# Designing a nanobody against the methyltransferase TrmO

The surface this nanobody covers is a patch of strands and neighbouring loops, where acidic and basic side chains lie among polar, aromatic and proline residues. It belongs to TrmO, the tRNA (N6-threonylcarbamoyladenosine(37)-N6)-methyltransferase from Methanobacteriaceae, and the sequence may represent one domain of the protein. All structures and binding effects described here are computed, not measured.

Target sequence: MKSNLRDIMDEEIIFRPIGYVQSPYDDVDNMPKSTRQSGDVEAKMIINEEYIESMSSMKAGEEYMVLFYFHKSKGFKQRVPFMGNGPIKGLFSTHAPNRPNPIGVSTIRIKEIDGNVITFTGVDMLDGTPVLDIKDIL

Starting nanobody: QVQLVESGGGLVQAGGSLRLSCVVSGSVSSVYKYGWYRQAPGKQRELVAAIYSNGNTLYVDSVKGRFTISKDNAKKTVYLQMNSLKPEDTADYFCNLKRGPIGDDSVWGQGTQVTVSS

Co-folded model of the target and the binder:
């Protein structure tokens, strides 16, 4: 039985994607630096059909929090320039994609839901980005 | 072993239409998406439209409502129907195949020139 703090810190926690993103951004260099910079760009989130009942209360016009994985992230530094060129801050005071666990979080606005496909705005994800979770706002 | 050959480019007056074709030859074991990209002189190559293996399509805002991407599996051909062409659409147009969502599994064609005169 693993019951002390060191055993907890050594455990691996495994996430399985619930879906993925189809987006017009296929290169990190073409990405907006934040959700606010993406404007009206649309993308699609393809949710695995086994979770379609979990989508049942979602509606067009609503905002949702999407947790996703930076699948092209490599390594990290504990201190980084804020937004790439600002003052140096500790990593956990930033949204830098290179992190110990490269989990991204963005607020999206639903445009349309068709079966397991969500069309949304607020896109700051590369094409092919795995989706880890979706939560309501607040 | 997979090759993409584009055709259908040319000179057209503003407001006109063209249909680009991308013939896929060779053995294709998997497809994530096909894309049409364009590059004007001195500018970066940009996505125009994509068609995914699940049938979903995406378009950049500047071509929505004017361009349609489609695929004919029997002819192994990807099309870009371009309507209401504008001088700003002048570019080299390239077909792209990506085999998986992750990694650099891309195949590019050699391109076809589209020139839209005012």
């Amino acid at each position: 039985m693993k019951s002390n703090l060191r055993d907890i810190m050594d455990e691996e926690i495994i996430f399985r994607p619930i879906g993925y993103v189809q987006s017009p951004y296929d290169d990190v260099d073409n990405m907006p630096k934040s959700t606010r910079q993406s404007g009206d760009v649309e993308a699609k989130m393809i949710i695995n059909e086994e979770y379609i009942e979990s989508m049942s209360s979602m509606k067009a016009g609503e905002e949702y929090m999407v947790l996703f994985y930076f699948h092209k992230s490599k390594g990290f530094k504990q201190r980084v320039p804020f937004m790439g060129n600002g003052p140096i801050k500790g990593l956990f005071s930033t949204h830098a994609p290179n992190r110990p666990n490269p989990i991204g979080v963005s607020t999206i606005r639903i445009k349309e839901i068709d079966g397991n496909v969500i069309t949304f705005t607020g896109v700051d994800m590369l094409d092919g980005t795995p989706v880890l979770d979706i939560k309501d706002i607040l | 072993q997979v090759q993409l050959v584009e055709s259908g480019g040319g000179l057209v007056q503003a407001g006109g239409s063209l249909r680009l074709s991308c013939v896929v030859s060779g053995s294709v074991s998997s497809v994530y998406k096909y894309g049409w990209y364009r590059q004007a002189p001195g500018k970066q190559r940009e996505l125009v439209a994509a068609i995914y293996s699940n049938g979903n399509t995406l378009y950049v805002d500047s071509v929505k409502g004017r361009f349609t991407i489609s695929k004919d599996n029997a002819k192994k051909t990807v099309y870009l129907q371009m309507n209401s062409l504008k001088p700003e659409d002048t570019a080299d147009y390239f077909c792209n195949l990506k085999r998986g969502p992750i990694g650099d599994d891309s195949v590019w064609g050699q391109g076809t020139q589209v020139t839209v005169s005012s």

Residues are numbered sequentially along each chain, without an antibody numbering scheme. Mutations are always in the binder.

At the outset, the binder's CDR1 and framework meet the target's D26, D127 and P24, with binder K33 forming salt bridges to both aspartates. CDR2 gathers around target Q22, and CDR3 lies near target H71 and K72. The starting design is the current lead until a variant overtakes it.

## Round 1

What does Y52L+L58M do in CDR2? Binder Y52 rests against target Q22 and D127 and hydrogen-bonds to D127, while L58 lies on target Q22, S23 and K44.

Predicted affinity is much lower, and no reliable binding pose emerges. Leucine has neither tyrosine's flat ring nor its hydroxyl, which may matter, though the flexible methionine could share the blame.

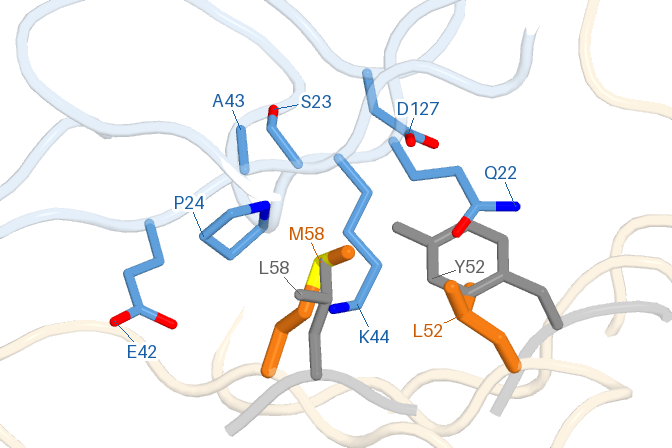
Y52L+L58M near target Q22, S23, K44 and D127, with old side chains in gray, new ones in orange and target residues in blue. Throughout, dashed lines are the polar contacts of just the one model drawn; the discussion ignores those that don't recur across predictions.

## Round 2

How does Y52F+N54E compare? It removes the hydroxyl that binder Y52 offers target D127 and replaces CDR2's N54, which hydrogen-bonds to target Q22.

Predicted affinity is about the same, so the current lead stays. F52 still sits against Q22 and D127, and E54 hydrogen-bonds to target Y20 as well as Q22. The ring may matter more than the hydroxyl, unless the glutamate is offsetting a loss.

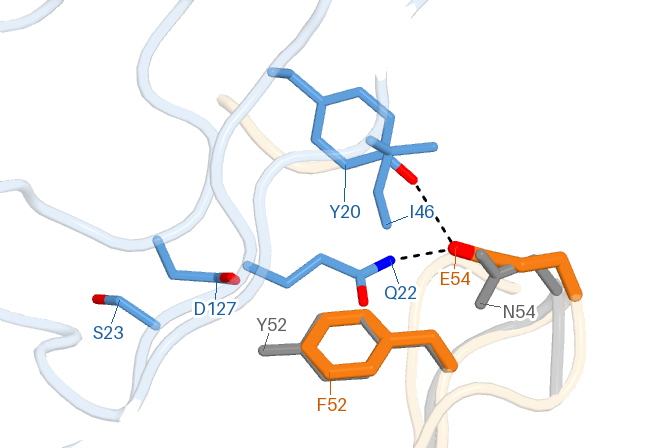
Y52F+N54E beside target Y20, Q22 and D127.

## Round 3

What follows from N54D+G103S? Binder N54 hydrogen-bonds to target Q22, whereas G103 in CDR3 has no lasting contact with the target.

Predicted affinity is higher, and both mutations enter the current lead. D54 keeps the bond to Q22, and S103 makes no stable contact. Elsewhere, binder Y32 now touches target Y20, and binder D104 forms a salt bridge with target K72. Aspartate may accept the hydrogen bond more strongly, or serine may settle the loop; the two effects cannot be separated.

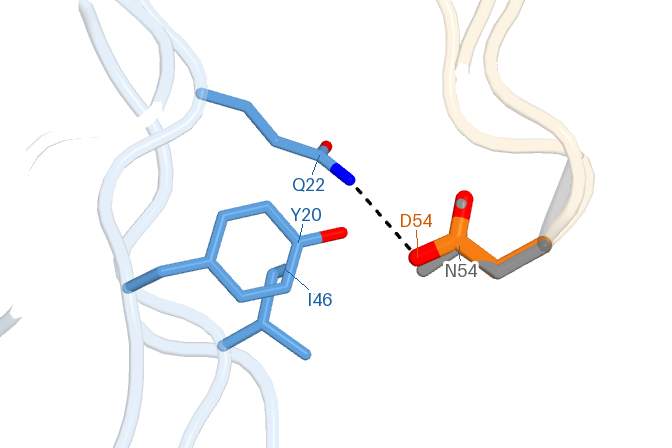
N54D with target Y20, Q22 and I46.

## Round 4

What is the effect of D54W+P101N? Binder D54 hydrogen-bonds to target Q22, and P101 in CDR3 only grazes target H71, D127 and G128.

The pair gives much lower predicted affinity and no dependable pose. Tryptophan puts a bulky ring where a small hydrogen-bond acceptor sat, and losing proline may loosen CDR3. Either could be responsible.

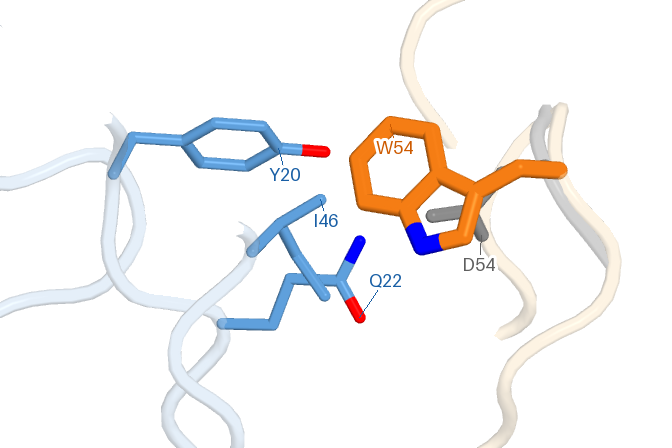
D54W near target Y20, Q22 and I46, with the variant laid onto the earlier design's pose.

## Round 5

Where does D54E+N56V take the design? Both original CDR2 residues hydrogen-bond to target Q22, and N56 also leans on target K44.

Predicted affinity is far lower, with no convincing placement of the binder. Glutamate at 54 was tolerated in round 2, albeit in a different setting, so suspicion falls on valine, whose side chain cannot form hydrogen bonds.

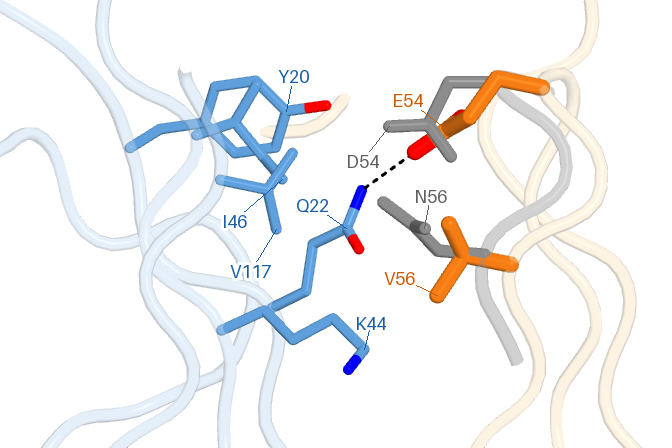
D54E+N56V near target Y20, Q22, K44 and I46.

## Round 6

How does the interface respond to N56T+L58Y? Binder N56 bonds to target Q22 and touches K44, while L58 covers target Q22 and S23.

Predicted affinity is lower. T56 hydrogen-bonds to K44 instead, and Y58 rests on target P24. Binder D54 also loses its bond to Q22, and binder K64 its salt bridge to target E42. New contacts, including a hydrogen bond from binder Y52 to the backbone of target S23, apparently fail to make up for the weakened hold on Q22.

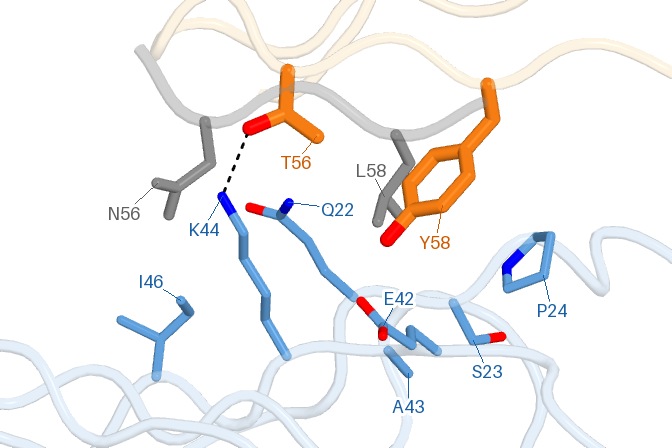
N56T+L58Y among target Q22, S23, P24 and K44.

## Round 7

What happens with Y32A+P101Y? Binder Y32 in CDR1 lies against target Y20 and D127 and hydrogen-bonds to D127. P101 just brushes target H71, D127 and G128.

This variant's predicted affinity is much lower. A32 has no persistent contact, although Y101 hydrogen-bonds to Y20 and touches both Y20 and G128. A ring in CDR3 seems unable to replace the one lost from CDR1, and removing proline may add its own cost.

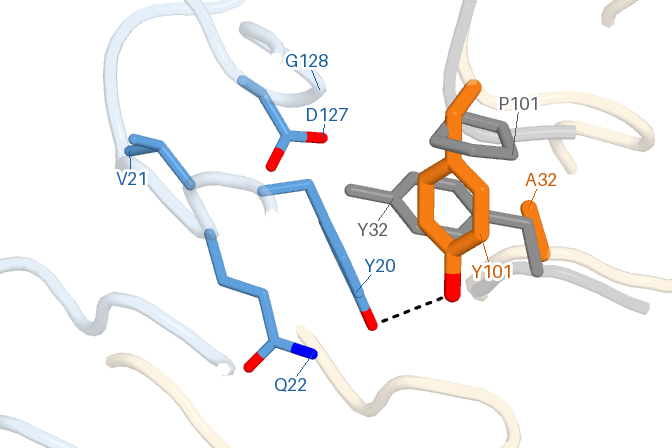
Y32A+P101Y near target Y20, D127 and G128.

## Round 8

What comes of Y32W+L58I? Binder Y32 touches target Y20 and D127, with a hydrogen bond to the latter, and L58 sits over target Q22 and S23.

Predicted affinity is higher, making this variant the current lead. W32 retains the hydrogen bond and spreads across target Y20, V21, Q22, D127 and G128, while I58 extends to P24. Binder P101 settles onto Y20 and G128, and binder K98 no longer sits close to the like-charged target K72. The salt bridge from binder K64 to target E42 is lost. The broader ring plausibly fills this surface better, though isoleucine may contribute too.

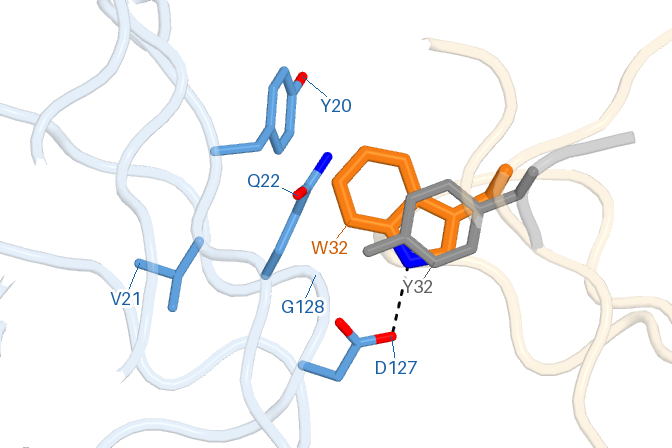
Y32W against target Y20, V21, Q22, D127 and G128.

## Round 9

How does W32Y+Y52Q+D104P fare? Binder W32 and Y52 both contact target Q22 and hydrogen-bond to D127, and Y52 also bonds to the S23 backbone. Binder D104 pairs with target K72.

Predicted affinity is much lower, and the pose is uncertain. Tyrosine at 32 supported a pose in earlier designs, so the likelier causes are the missing ring at 52 and the proline that removes the charge at 104.

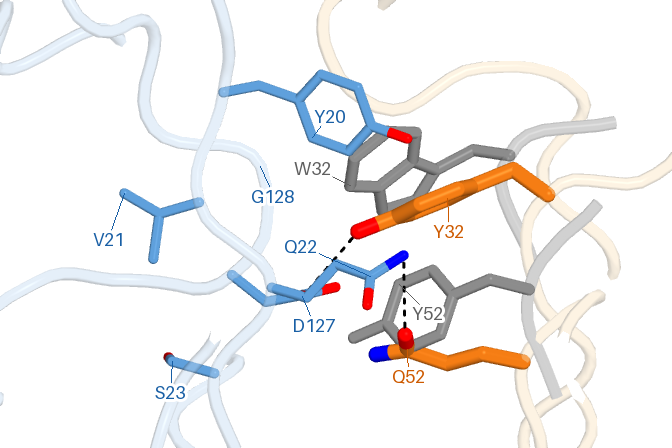
W32Y+Y52Q near target Y20, Q22, S23 and D127.

## Round 10

What does W32T+D54R change? Binder W32 spans the target from Y20 to the D127–G128 region, and D54 hydrogen-bonds to target Q22.

No trustworthy pose is found, and predicted affinity is far lower. Threonine is probably too small to cover tryptophan's footprint, while arginine replaces a short acceptor with a long, positive donor. Their separate costs are unknown.

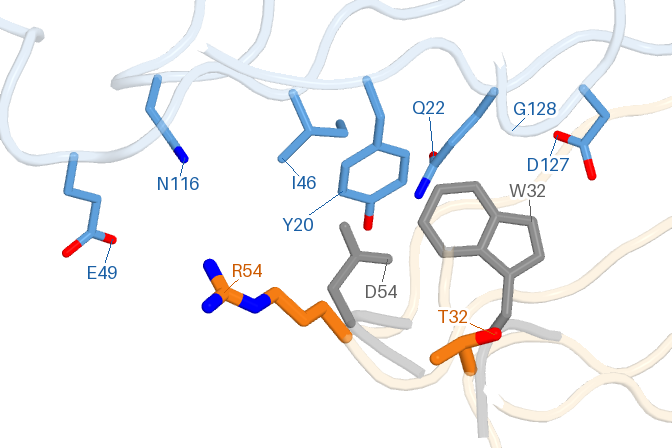
W32T+D54R near target Y20, Q22, I46 and D127.

## Round 11

What results from N56L+P101D+D104W? Binder N56 hydrogen-bonds to target Q22, P101 rests on target Y20 and G128, and D104 forms the salt bridge to target K72.

Predicted affinity ends up much lower, without a well-defined pose. Leucine and tryptophan cannot reproduce the polar pairings they replace, and aspartate brings a charge toward an aromatic surface. Any of these could explain the loss.

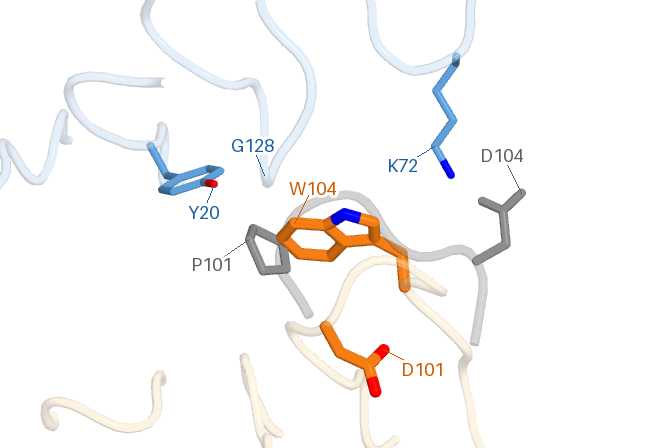
P101D+D104W near target Y20, K72 and G128, with the variant laid onto the earlier design's pose.

## Round 12

How does Y52N+I102L affect the fit? Binder Y52 touches target Q22 and hydrogen-bonds to D127 and the S23 backbone. I102 in CDR3 contacts target Y20, H71 and P130.

Predicted affinity is much lower. L102 keeps the same partners, but N52 only skims target Q22 and I46, and binder D54 and N56 both lose their bonds to Q22. A new salt bridge from binder K98 to D127 does not rescue the design. The ring at 52 may help hold the rest of CDR2 in place.

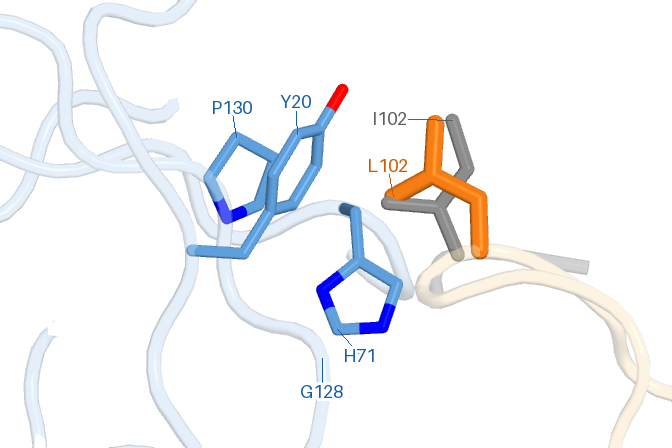
I102L beside target Y20, H71 and P130.

## Round 13

What about T57L+R99L+I102T? Binder T57 in CDR2 and R99 in CDR3 have no regular target partners, while I102 lies against target Y20, H71 and P130.

The variant has higher predicted affinity, and all three mutations join the current lead. Neither leucine engages the target consistently, and T102 keeps H71 and P130 but leaves Y20. Binder K98 gains a salt bridge to target D127 and a hydrogen bond to its backbone. A subtle shift in CDR3 may be responsible, but the contacts do not single out one mutation.

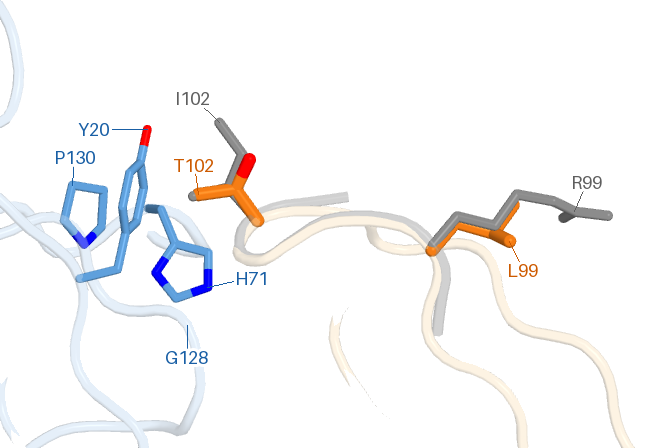
R99L+I102T with target Y20, H71, G128 and P130.

## Round 14

What is the consequence of D54V+P101A+D104P? Binder D54 bonds to target Q22, P101 touches target Y20 and G128, and D104 pairs with target K72.

Predicted affinity is far lower. A101 preserves proline's contacts, but V54 hardly reaches Q22 and P104 has no stable partner. The lost polar pairings are a likely cause, perhaps compounded by a change in loop shape as proline moves from 101 to 104.

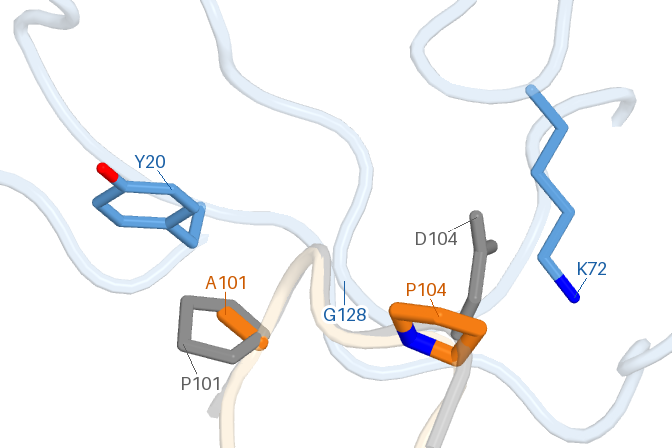
P101A+D104P near target Y20, K72 and G128.

## Round 15

What does P101S+S103K do to CDR3? Binder P101 sits on target Y20 and G128, and S103 makes only glancing contact with target K72.

A much lower predicted affinity results. S101 keeps Y20 but loses G128, and K103 finds no lasting partner. Binder K98 gives up its salt bridge and hydrogen bond to target D127 and lies near K72 again. A looser, more positive loop probably sits poorly beside that target lysine.

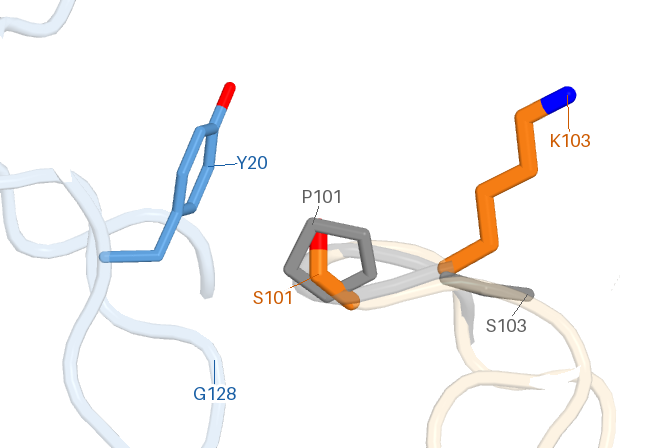
P101S+S103K near target Y20 and G128.

## Round 16

How does T102D+S103I+D104G turn out? Binder T102 contacts target H71 and P130, S103 grazes target K72, and D104 forms a salt bridge with it.

Predicted affinity is lower. D102 only brushes H71 and K72, and neither I103 nor G104 holds a contact. Binder K64 regains target E42, but binder W32 slips off target Q22. An acid at 102 apparently does not replace the one at 104, and the reduced packing may also hurt.

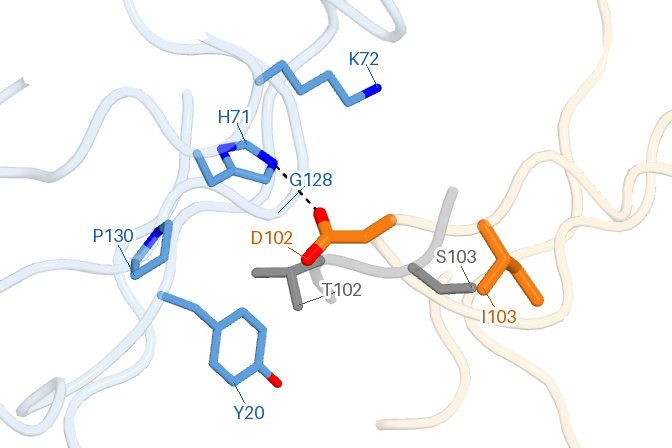
T102D+S103I near target H71, K72 and P130.

## Round 17

What happens to CDR2 with Y52H+N56K? Binder Y52 lies on target Q22 and D127 and hydrogen-bonds to D127, while N56 bonds to Q22 and touches target K44.

Predicted affinity is much lower. H52 contacts Q22 and S23 but not D127, and K56 only just reaches target E42. Binder D54 trades its bond to Q22 for a salt bridge with K44. The smaller ring and the lysine, perhaps repelled by K44, seem to shift the loop out of register.

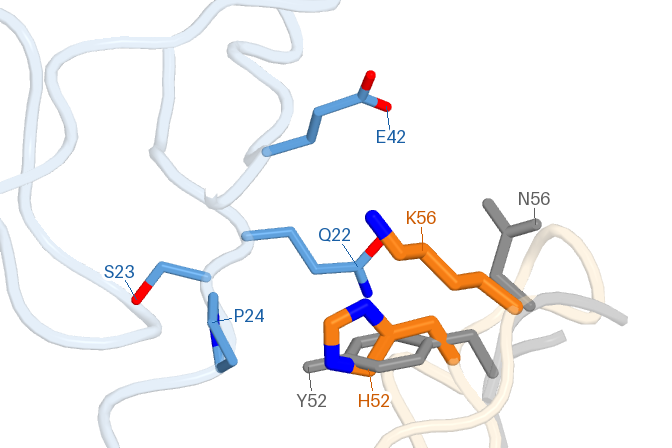
Y52H+N56K near target Q22, S23, P24 and E42, with the old binder laid onto the new pose.

## The final design and what the target asks for

The best design overall comes from round 13 and carries Y32W+N54D+T57L+L58I+R99L+I102T+G103S. Its predicted affinity is much higher than that of the starting nanobody, and its interface is modelled with confidence.

Final nanobody: QVQLVESGGGLVQAGGSLRLSCVVSGSVSSVWKYGWYRQAPGKQRELVAAIYSDGNLIYVDSVKGRFTISKDNAKKTVYLQMNSLKPEDTADYFCNLKLGPTSDDSVWGQGTQVTVSS

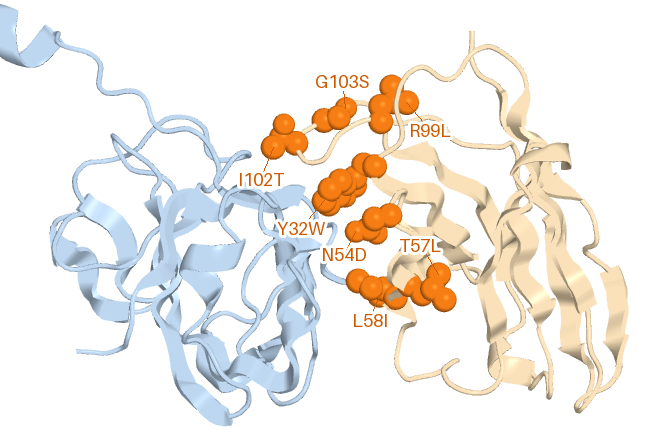
The final complex, with the target in pale blue, the binder in pale orange and side chains that differ from the start as orange spheres.

The predictions favor large aromatic side chains around target Q22 and D127: tryptophan at binder position 32, and tyrosine or perhaps phenylalanine at 52. They also favor short polar partners for Q22, namely aspartate at 54 and asparagine at 56, with isoleucine at 58 covering target S23 and P24.

Complementary charges complete the modelled interface. Binder K33 pairs with target D26 and D127, K98 with D127, and D104 with target K72. In CDR3, proline at 101 suits target Y20 and G128, and threonine at 102 fits against H71 and P130. Framework Y37 and L47 meet target D26 and P24, although they, like K33 and K98, are never varied here.

The predictions argue against small residues at 32, non-aromatic residues or histidine at 52, and hydrophobic or positive residues at 54 and 56. They also discourage replacing P101 or D104, or adding positive charge near target K72. Because every round combines mutations, these preferences are inferred from recurring patterns rather than established one position at a time.